The target is a dodecin domain-containing protein from an Actinomycetes bacterium: MAPFQEGGSPMPVEKSIDLYATGASVEAAVTEAVERASLTLRGLKSFEVVEVGGTVDDDGALTYRVLVRIWFTIKEQVHE

The starting design is a 90-residue minibinder: SSEAELIEELRDNIAGFIEGQAEYIAKSPDKEDFPVRANIDLDFDPDSEDMKKFIAYFKSLEEDIKRRLPVELEIEFSKGEMRIFIKRRQ

Co-folded model of the target and the binder:
Amino acid sequence: MAPFQEGGSPMPVEKSIDLYATGASVEAAVTEAVERASLTLRGLKSFEVVEVGGTVDDDGALTYRVLVRIWFTIKEQVHE
Amino acid sequence: SSEAELIEELRDNIAGFIEGQAEYIAKSPDKEDFPVRANIDLDFDPDSEDMKKFIAYFKSLEEDIKRRLPVELEIEFSKGEMRIFIKRRQ
């Protein structure tokens, strides 16, 4: 879901990138994906979790895998 | 022309992301679980001259990064989708 609180441009300057991440919990995996993206990707605005899955090892331990959709602006010029 | 400017801004942002992630992975402790796997819907004509230039730019960037950094990097284009994979070279 794109950020849509900005005024009525019919051609949004927003794009998304879907990042996979893993972790011991959903929260840890999502946080890592977003924080790593924020280091180098400009204009980050929001994220959503598109998929959650995981694996169960022989000891019953869980590893979560998430697909995070991260929304960013290409050229953020908002007049007020 | 406004579309061309947006494509160039997108190109530059994605390029900065790829290069920055590759540098981060190259300088991290030797851990196998630091890969990047990403997908981006480009939403422009896959047969356009702008798309051809976009693809050529990233193929050149891929080659340059793999020459300079100890990473494996794959950038693939299919049906207006860009797929990126980066991991430390073992």

The site combines strands, a helix and a loop of the target. The binder's first helix lies across the target's nonpolar Ile17, Leu19, Leu41, Phe72 and Ile74 and reaches its Arg36 and Thr40. The binder's first strand forms backbone hydrogen bonds with target Asp18 and Tyr20. All structures and binding effects here are computed, and none is measured in a lab. Each step edits the best design so far.

What happens when binder leucine 10 changes to glutamine and alanine 38 to arginine?

Prediction: A large loss. Leu10 normally rests against target Lys15, Phe72 and Ile74, and Ala38 against target Ile17 and Leu19. The variant cannot be placed reliably, so its contacts are unknown. Both edits bring polar groups to largely greasy surfaces, and either could be responsible.

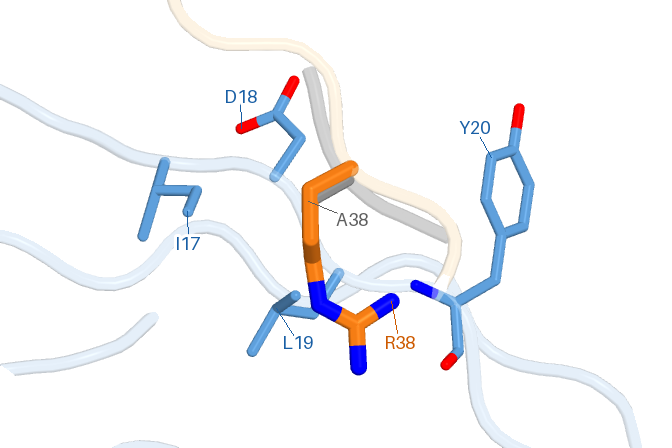
Alanine 38 to arginine, overlaid on the earlier pose, with the old side chain gray, the new one orange and target Ile17, Asp18, Leu19 and Tyr20 blue. Only one of the repeated predictions is pictured each time, with dashes for its possible hydrogen bonds; the text follows the consensus of the predictions, so the two can differ.

How does the binder fare with asparagine 13 to leucine and leucine 42 to phenylalanine?

Prediction: Predicted affinity decreases. Asn13, on the binder's helix, hydrogen-bonds to the backbone of target Arg42. Leucine touches target Leu41 and Phe72 but cannot make that bond, which may explain the decline. Binder Leu10 also loses target Phe72, while binder position 42 only grazes target Lys15 with either side chain.

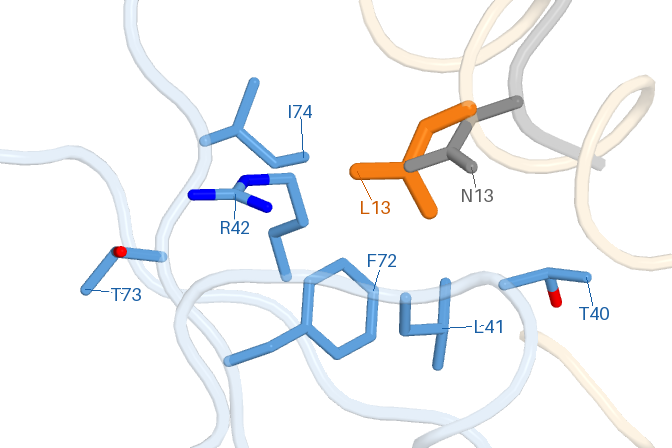
Asparagine 13 to leucine, beside target Leu41, Arg42 and Phe72.

What about leucine 10 to asparagine on its own?

Prediction: The edit is predicted to be harmful. The shorter, polar side chain keeps target Ile74 but gives up Lys15 and Phe72. Contacts also rearrange farther away, around binder Phe34. This patch seems to favor the reach and nonpolar surface of leucine.

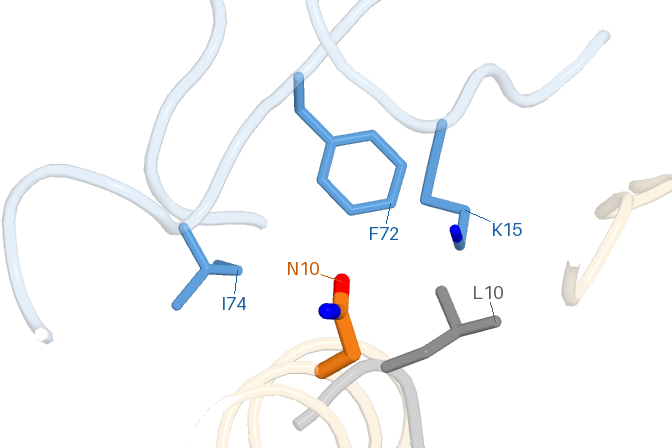
Leucine 10 to asparagine, with target Lys15, Phe72 and Ile74.

What follows from phenylalanine 34 to tryptophan with alanine 38 to glutamate?

Prediction: Predicted affinity decreases sharply. In a binder loop, Trp34 meets target Tyr20, Thr22 and Arg65, but this position's backbone hydrogen bond to target Arg36 disappears. Binder Glu38 leaves target Leu19 and bonds to the backbone of Asp18. A negative charge between that acidic residue and the target's nonpolar Ile17 is plausibly costly, though the edits are not tested separately.

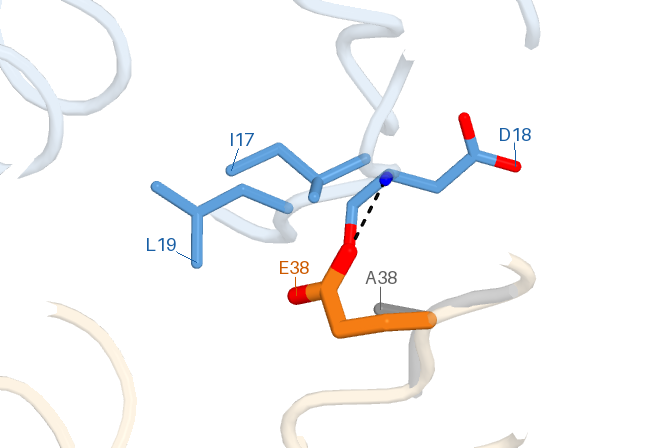
Alanine 38 to glutamate near target Ile17, Asp18 and Leu19, with the old binder overlaid on the new pose.

What if leucine 10 goes to proline and aspartate 12 to asparagine?

Prediction: The pair is predicted to be very harmful. No dependable bound arrangement emerges. Binder Asp12 only skims target Arg42 to begin with, so suspicion falls on proline, which removes leucine from the target's Phe72 and Ile74 patch and tends to disrupt helices.

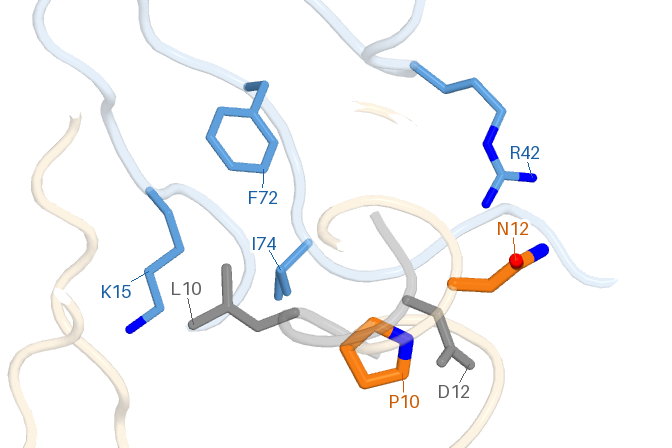
Leucine 10 to proline and aspartate 12 to asparagine, with target Lys15, Arg42, Phe72 and Ile74.

How does the binder's strand take alanine 38 to leucine and asparagine 39 to aspartate?

Prediction: A loss. Binder Leu38 hardly reaches target Ile17, and position 39 no longer pairs with the backbone of target Asp18. Leucine may be too bulky to let the strands meet, and the new aspartate may repel Asp18.

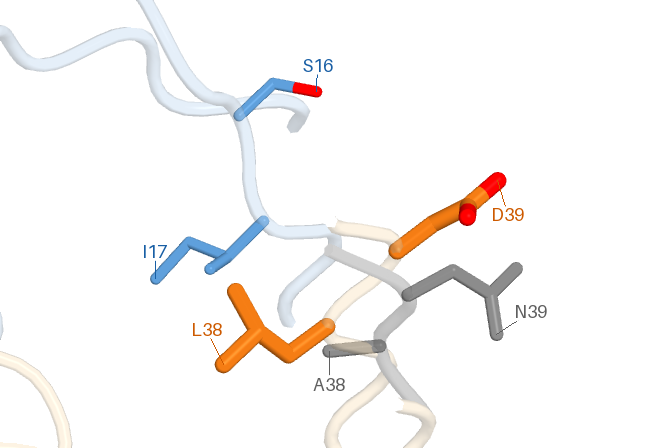
Alanine 38 to leucine and asparagine 39 to aspartate near target Ser16 and Ile17, with the old binder overlaid on the new pose.

What comes of phenylalanine 17 to serine plus tyrosine 24 to tryptophan?

Prediction: This step brings a large predicted loss. Binder Phe17 nestles among target Ile17, Leu19, Ala37 and Leu41, whereas serine merely brushes Thr40 and Leu41. Binder Trp24 retains the contact with target Arg36 and adds Glu32, so the vacated hydrophobic pocket is the likelier cause.

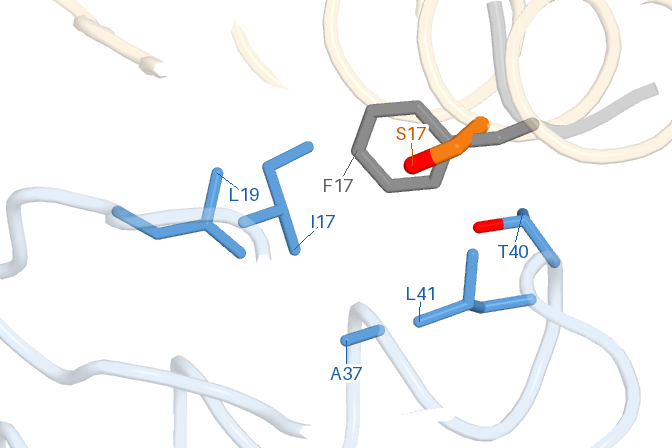
Phenylalanine 17 to serine, among target Ile17, Leu19, Ala37 and Leu41.

What do glycine 20 to leucine and arginine 37 to tryptophan do together?

Prediction: Predicted affinity decreases. Binder Leu20 gains contact with Leu39 and Thr40 on the target's helix, but binder Gln21 loses its hydrogen bond to Thr40. Binder Trp37 still leans on target Tyr20, now without the backbone pairing. The added bulk apparently fails to repay the lost bonds.

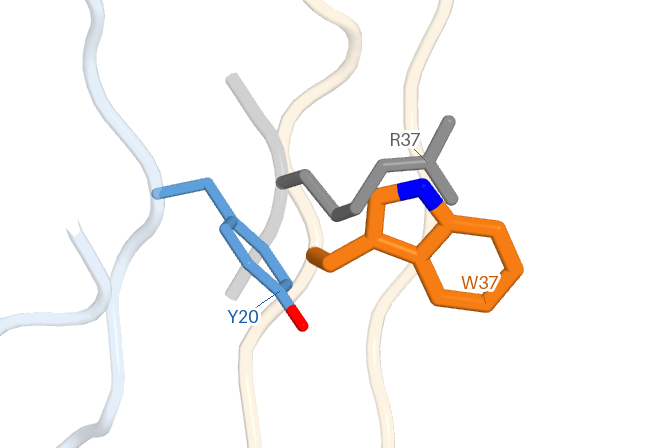
Arginine 37 to tryptophan, next to target Tyr20.

What is the effect of phenylalanine 17 to arginine alone?

Prediction: A large loss. The model finds no trustworthy placement for this binder. Arginine is large, but its charge would be expensive to bury among target Ile17, Leu19 and Leu41, which suggests that size alone cannot replace the ring.

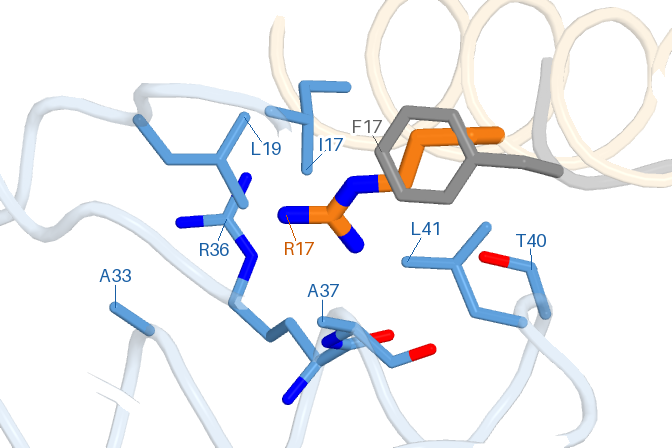
Phenylalanine 17 to arginine, with target Ile17, Leu19, Arg36 and Leu41.

How about isoleucine 40 to serine and leucine 42 to arginine?

Prediction: These edits are predicted to be harmful. Binder Ser40 loses isoleucine's contact with target Ile17, and the binder shifts, bringing its new Arg42 and its Phe44 against target Lys15. Removing a nonpolar support from the strand may be the problem, although the arginine could contribute.

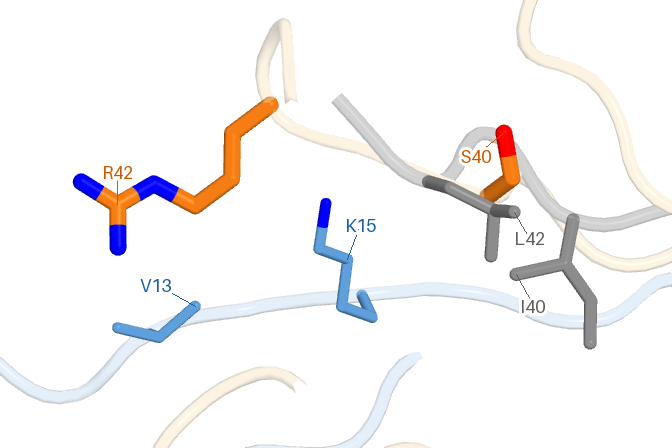
Isoleucine 40 to serine and leucine 42 to arginine near target Val13 and Lys15, with the old binder overlaid on the new pose.

What happens with tyrosine 24 to arginine and arginine 37 to glutamate?

Prediction: A gain, and both edits are carried forward. Binder Glu37 keeps the backbone pairing with target Tyr20 and adds a salt bridge to target Arg65. Binder Arg24 sits close to the like-charged target Arg36, which trades hydrogen bonds with binder Gln21 and Phe34 for a salt bridge with binder Asp33. The new charge pairs may outweigh that repulsion, but neither edit can take sole credit.

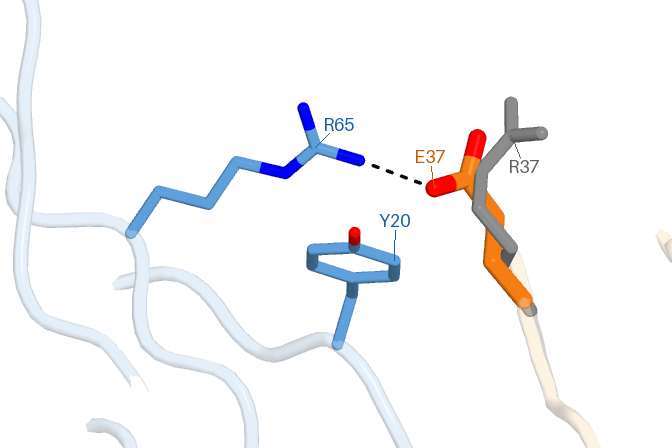
Arginine 37 to glutamate, with target Tyr20 and Arg65.

On this new background, what does phenylalanine 17 to isoleucine do?

Prediction: Predicted affinity decreases steeply. The isoleucine still touches target Ile17 and Leu41 but misses Leu19, and binder Gln21 loses its hydrogen bonds to the target's helix. Being hydrophobic seems insufficient here, perhaps because a short, branched side chain cannot fill the space a flat ring does.

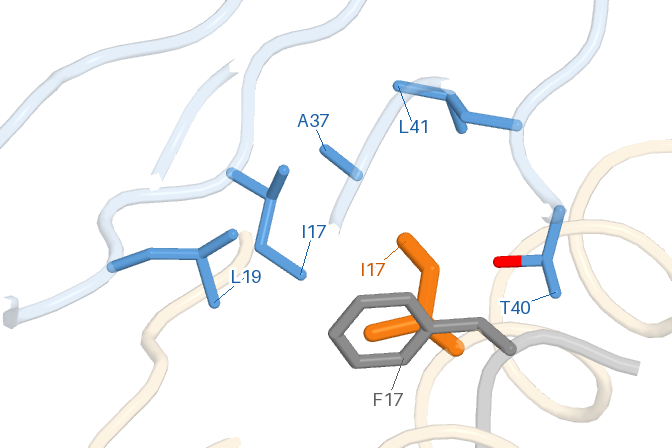
Binder phenylalanine 17 to isoleucine, among target Ile17, Leu19, Ala37 and Leu41.

What if glutamine 21 changes to glutamate?

Prediction: The edit is predicted to be helpful and joins the best design so far. Binder Gln21 hydrogen-bonds to target Thr40 and the backbone of Arg36. Glutamate instead lies against Arg36 and forms a salt bridge, while binder Asp33 gives up its own. The two side chains are nearly the same shape, so charge probably explains the gain, especially with the binder's positive Arg24 nearby.

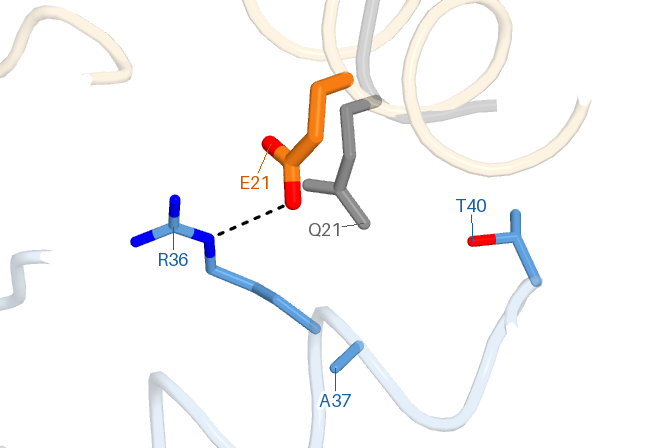
Glutamine 21 to glutamate, beside target Arg36, Ala37 and Thr40.

What does shortening glutamate 9 to aspartate do?

Prediction: Essentially no change, and the edit is not kept. Binder Asp9 stays against target Ile74 and adds a salt bridge to target Arg42 and a hydrogen bond to the backbone of Lys75. These contacts look favorable and do not explain the flat result.

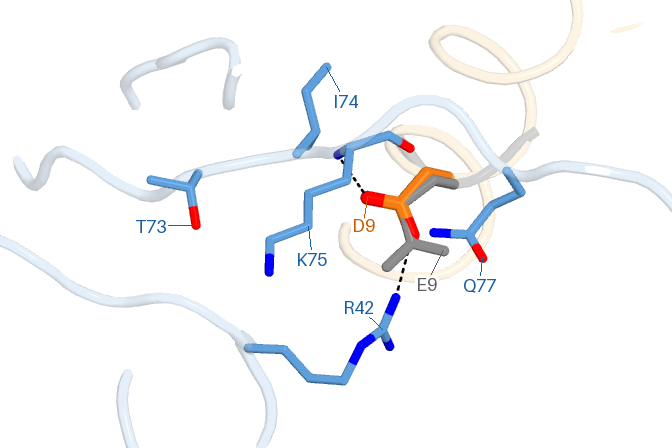
Glutamate 9 to aspartate, with target Arg42, Ile74 and Lys75.

How do phenylalanine 17 to glycine and asparagine 39 to serine fare?

Prediction: The result is a large predicted loss. Binder Ser39 preserves the backbone pairing with target Asp18. Gly17, however, abandons the hydrophobic pocket and has only a glancing contact with target Thr40. Glycine also tends to loosen helices, making it the more plausible culprit.

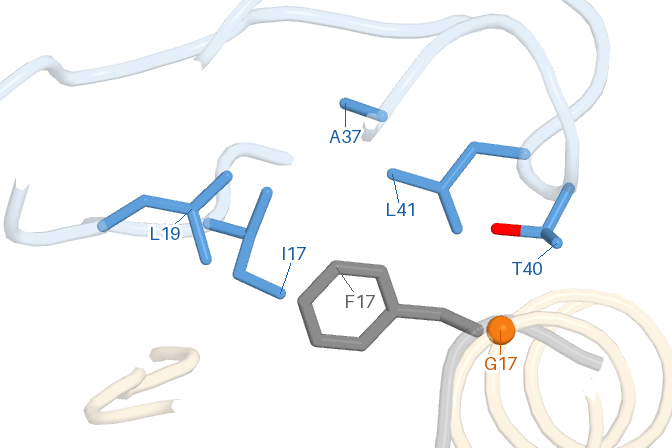
Phenylalanine 17 to glycine, with target Ile17, Leu19, Thr40 and Leu41.

What about glutamate 5 to glutamine with aspartate 43 to leucine?

Prediction: The pair is predicted to be harmless but offers no advantage, so it is left behind. Binder position 5 exchanges a hydrogen bond with target His79 for contact with Glu76. Binder position 43 remains at the fringe of target Lys15. Both appear peripheral in this design.

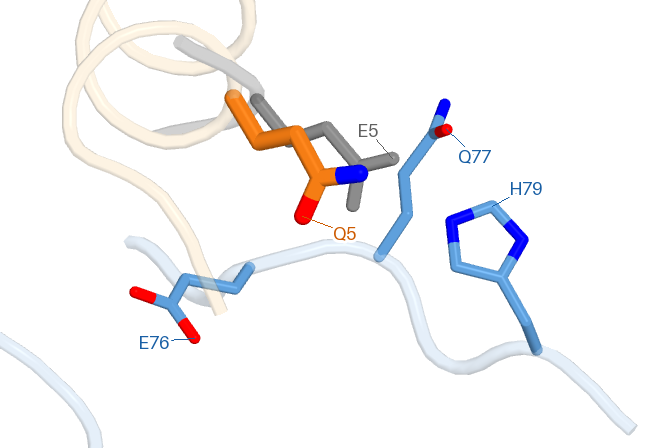
Glutamate 5 to glutamine, near target Glu76, Gln77 and His79.

And aspartate 43 to asparagine by itself?

Prediction: Predicted affinity holds steady, and aspartate stays. Although binder Asp43 forms a salt bridge with target Lys15 in the starting design, it scarcely reaches that lysine in the best design so far. Asparagine does the same, so the charge seems to matter little here.

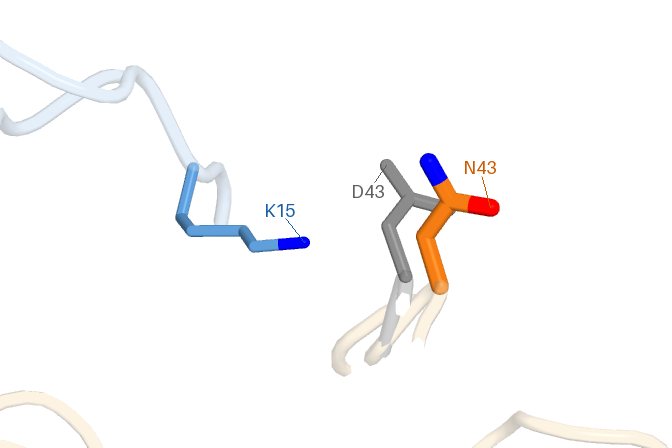
Aspartate 43 to asparagine, near target Lys15.

What results from asparagine 39 to serine and isoleucine 40 to valine?

Prediction: Predicted affinity increases, and both edits are kept. Binder Ser39 maintains the backbone pairing with target Asp18, and Val40 sits against target Ile17 as isoleucine does. Valine is nonpolar, unlike the serine tried there earlier, and suits strands well. Still, the unchanged contacts do not explain the gain or show which edit supplies it.

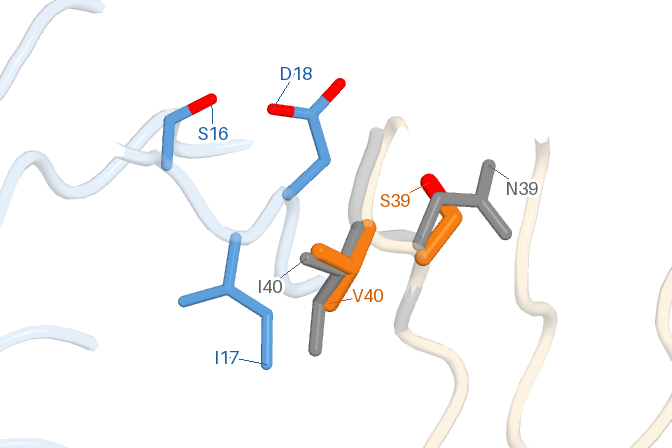
Asparagine 39 to serine and isoleucine 40 to valine, along target Ser16, Ile17 and Asp18.

That step yields the best design overall, a large predicted gain over the start. It combines tyrosine 24 to arginine, arginine 37 to glutamate, glutamine 21 to glutamate, asparagine 39 to serine and isoleucine 40 to valine.

Its sequence is: SSEAELIEELRDNIAGFIEGEAERIAKSPDKEDFPVEASVDLDFDPDSEDMKKFIAYFKSLEEDIKRRLPVELEIEFSKGEMRIFIKRRQ

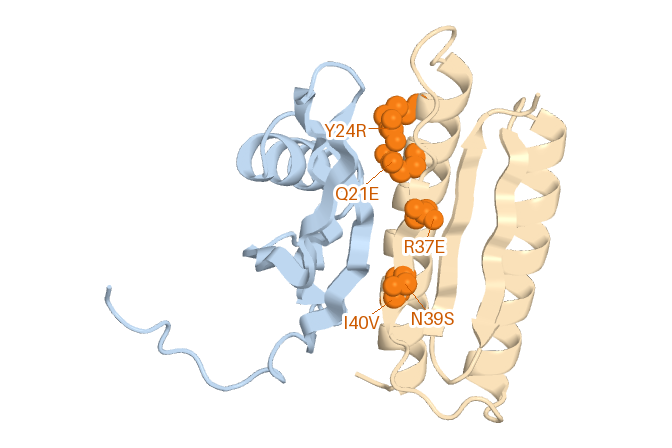
The final complex, with the target pale blue, the binder pale orange and side chains that differ from the start as orange spheres.

For this target, the predictions favor a helix with well-fitted hydrophobic anchors. Binder Phe17 fills the pocket formed by target Ile17, Leu19, Ala37 and Leu41, and every variant replacing it suffers a large predicted loss. Binder Leu10 suits the patch around target Phe72, while binder Asn13 supplies a hydrogen bond to the backbone of target Arg42.

They also favor a strand that pairs with target Asp18 and Tyr20, carrying a small Ala38 and a nonpolar residue at position 40, with Ser39 and Val40 the best combination tried. Around this core, the binder's acidic Glu21 and Glu37 complement target Arg36 and Arg65. Binder positions 5, 9 and 43 tolerate the edits tried.

The predictions argue against small, branched or charged replacements at binder position 17, and against polar residues or proline at 10. On the evidence of paired edits, they also disfavor larger side chains at 38, a polar one at 40, and bulk that comes at the expense of the hydrogen bonds between the strands.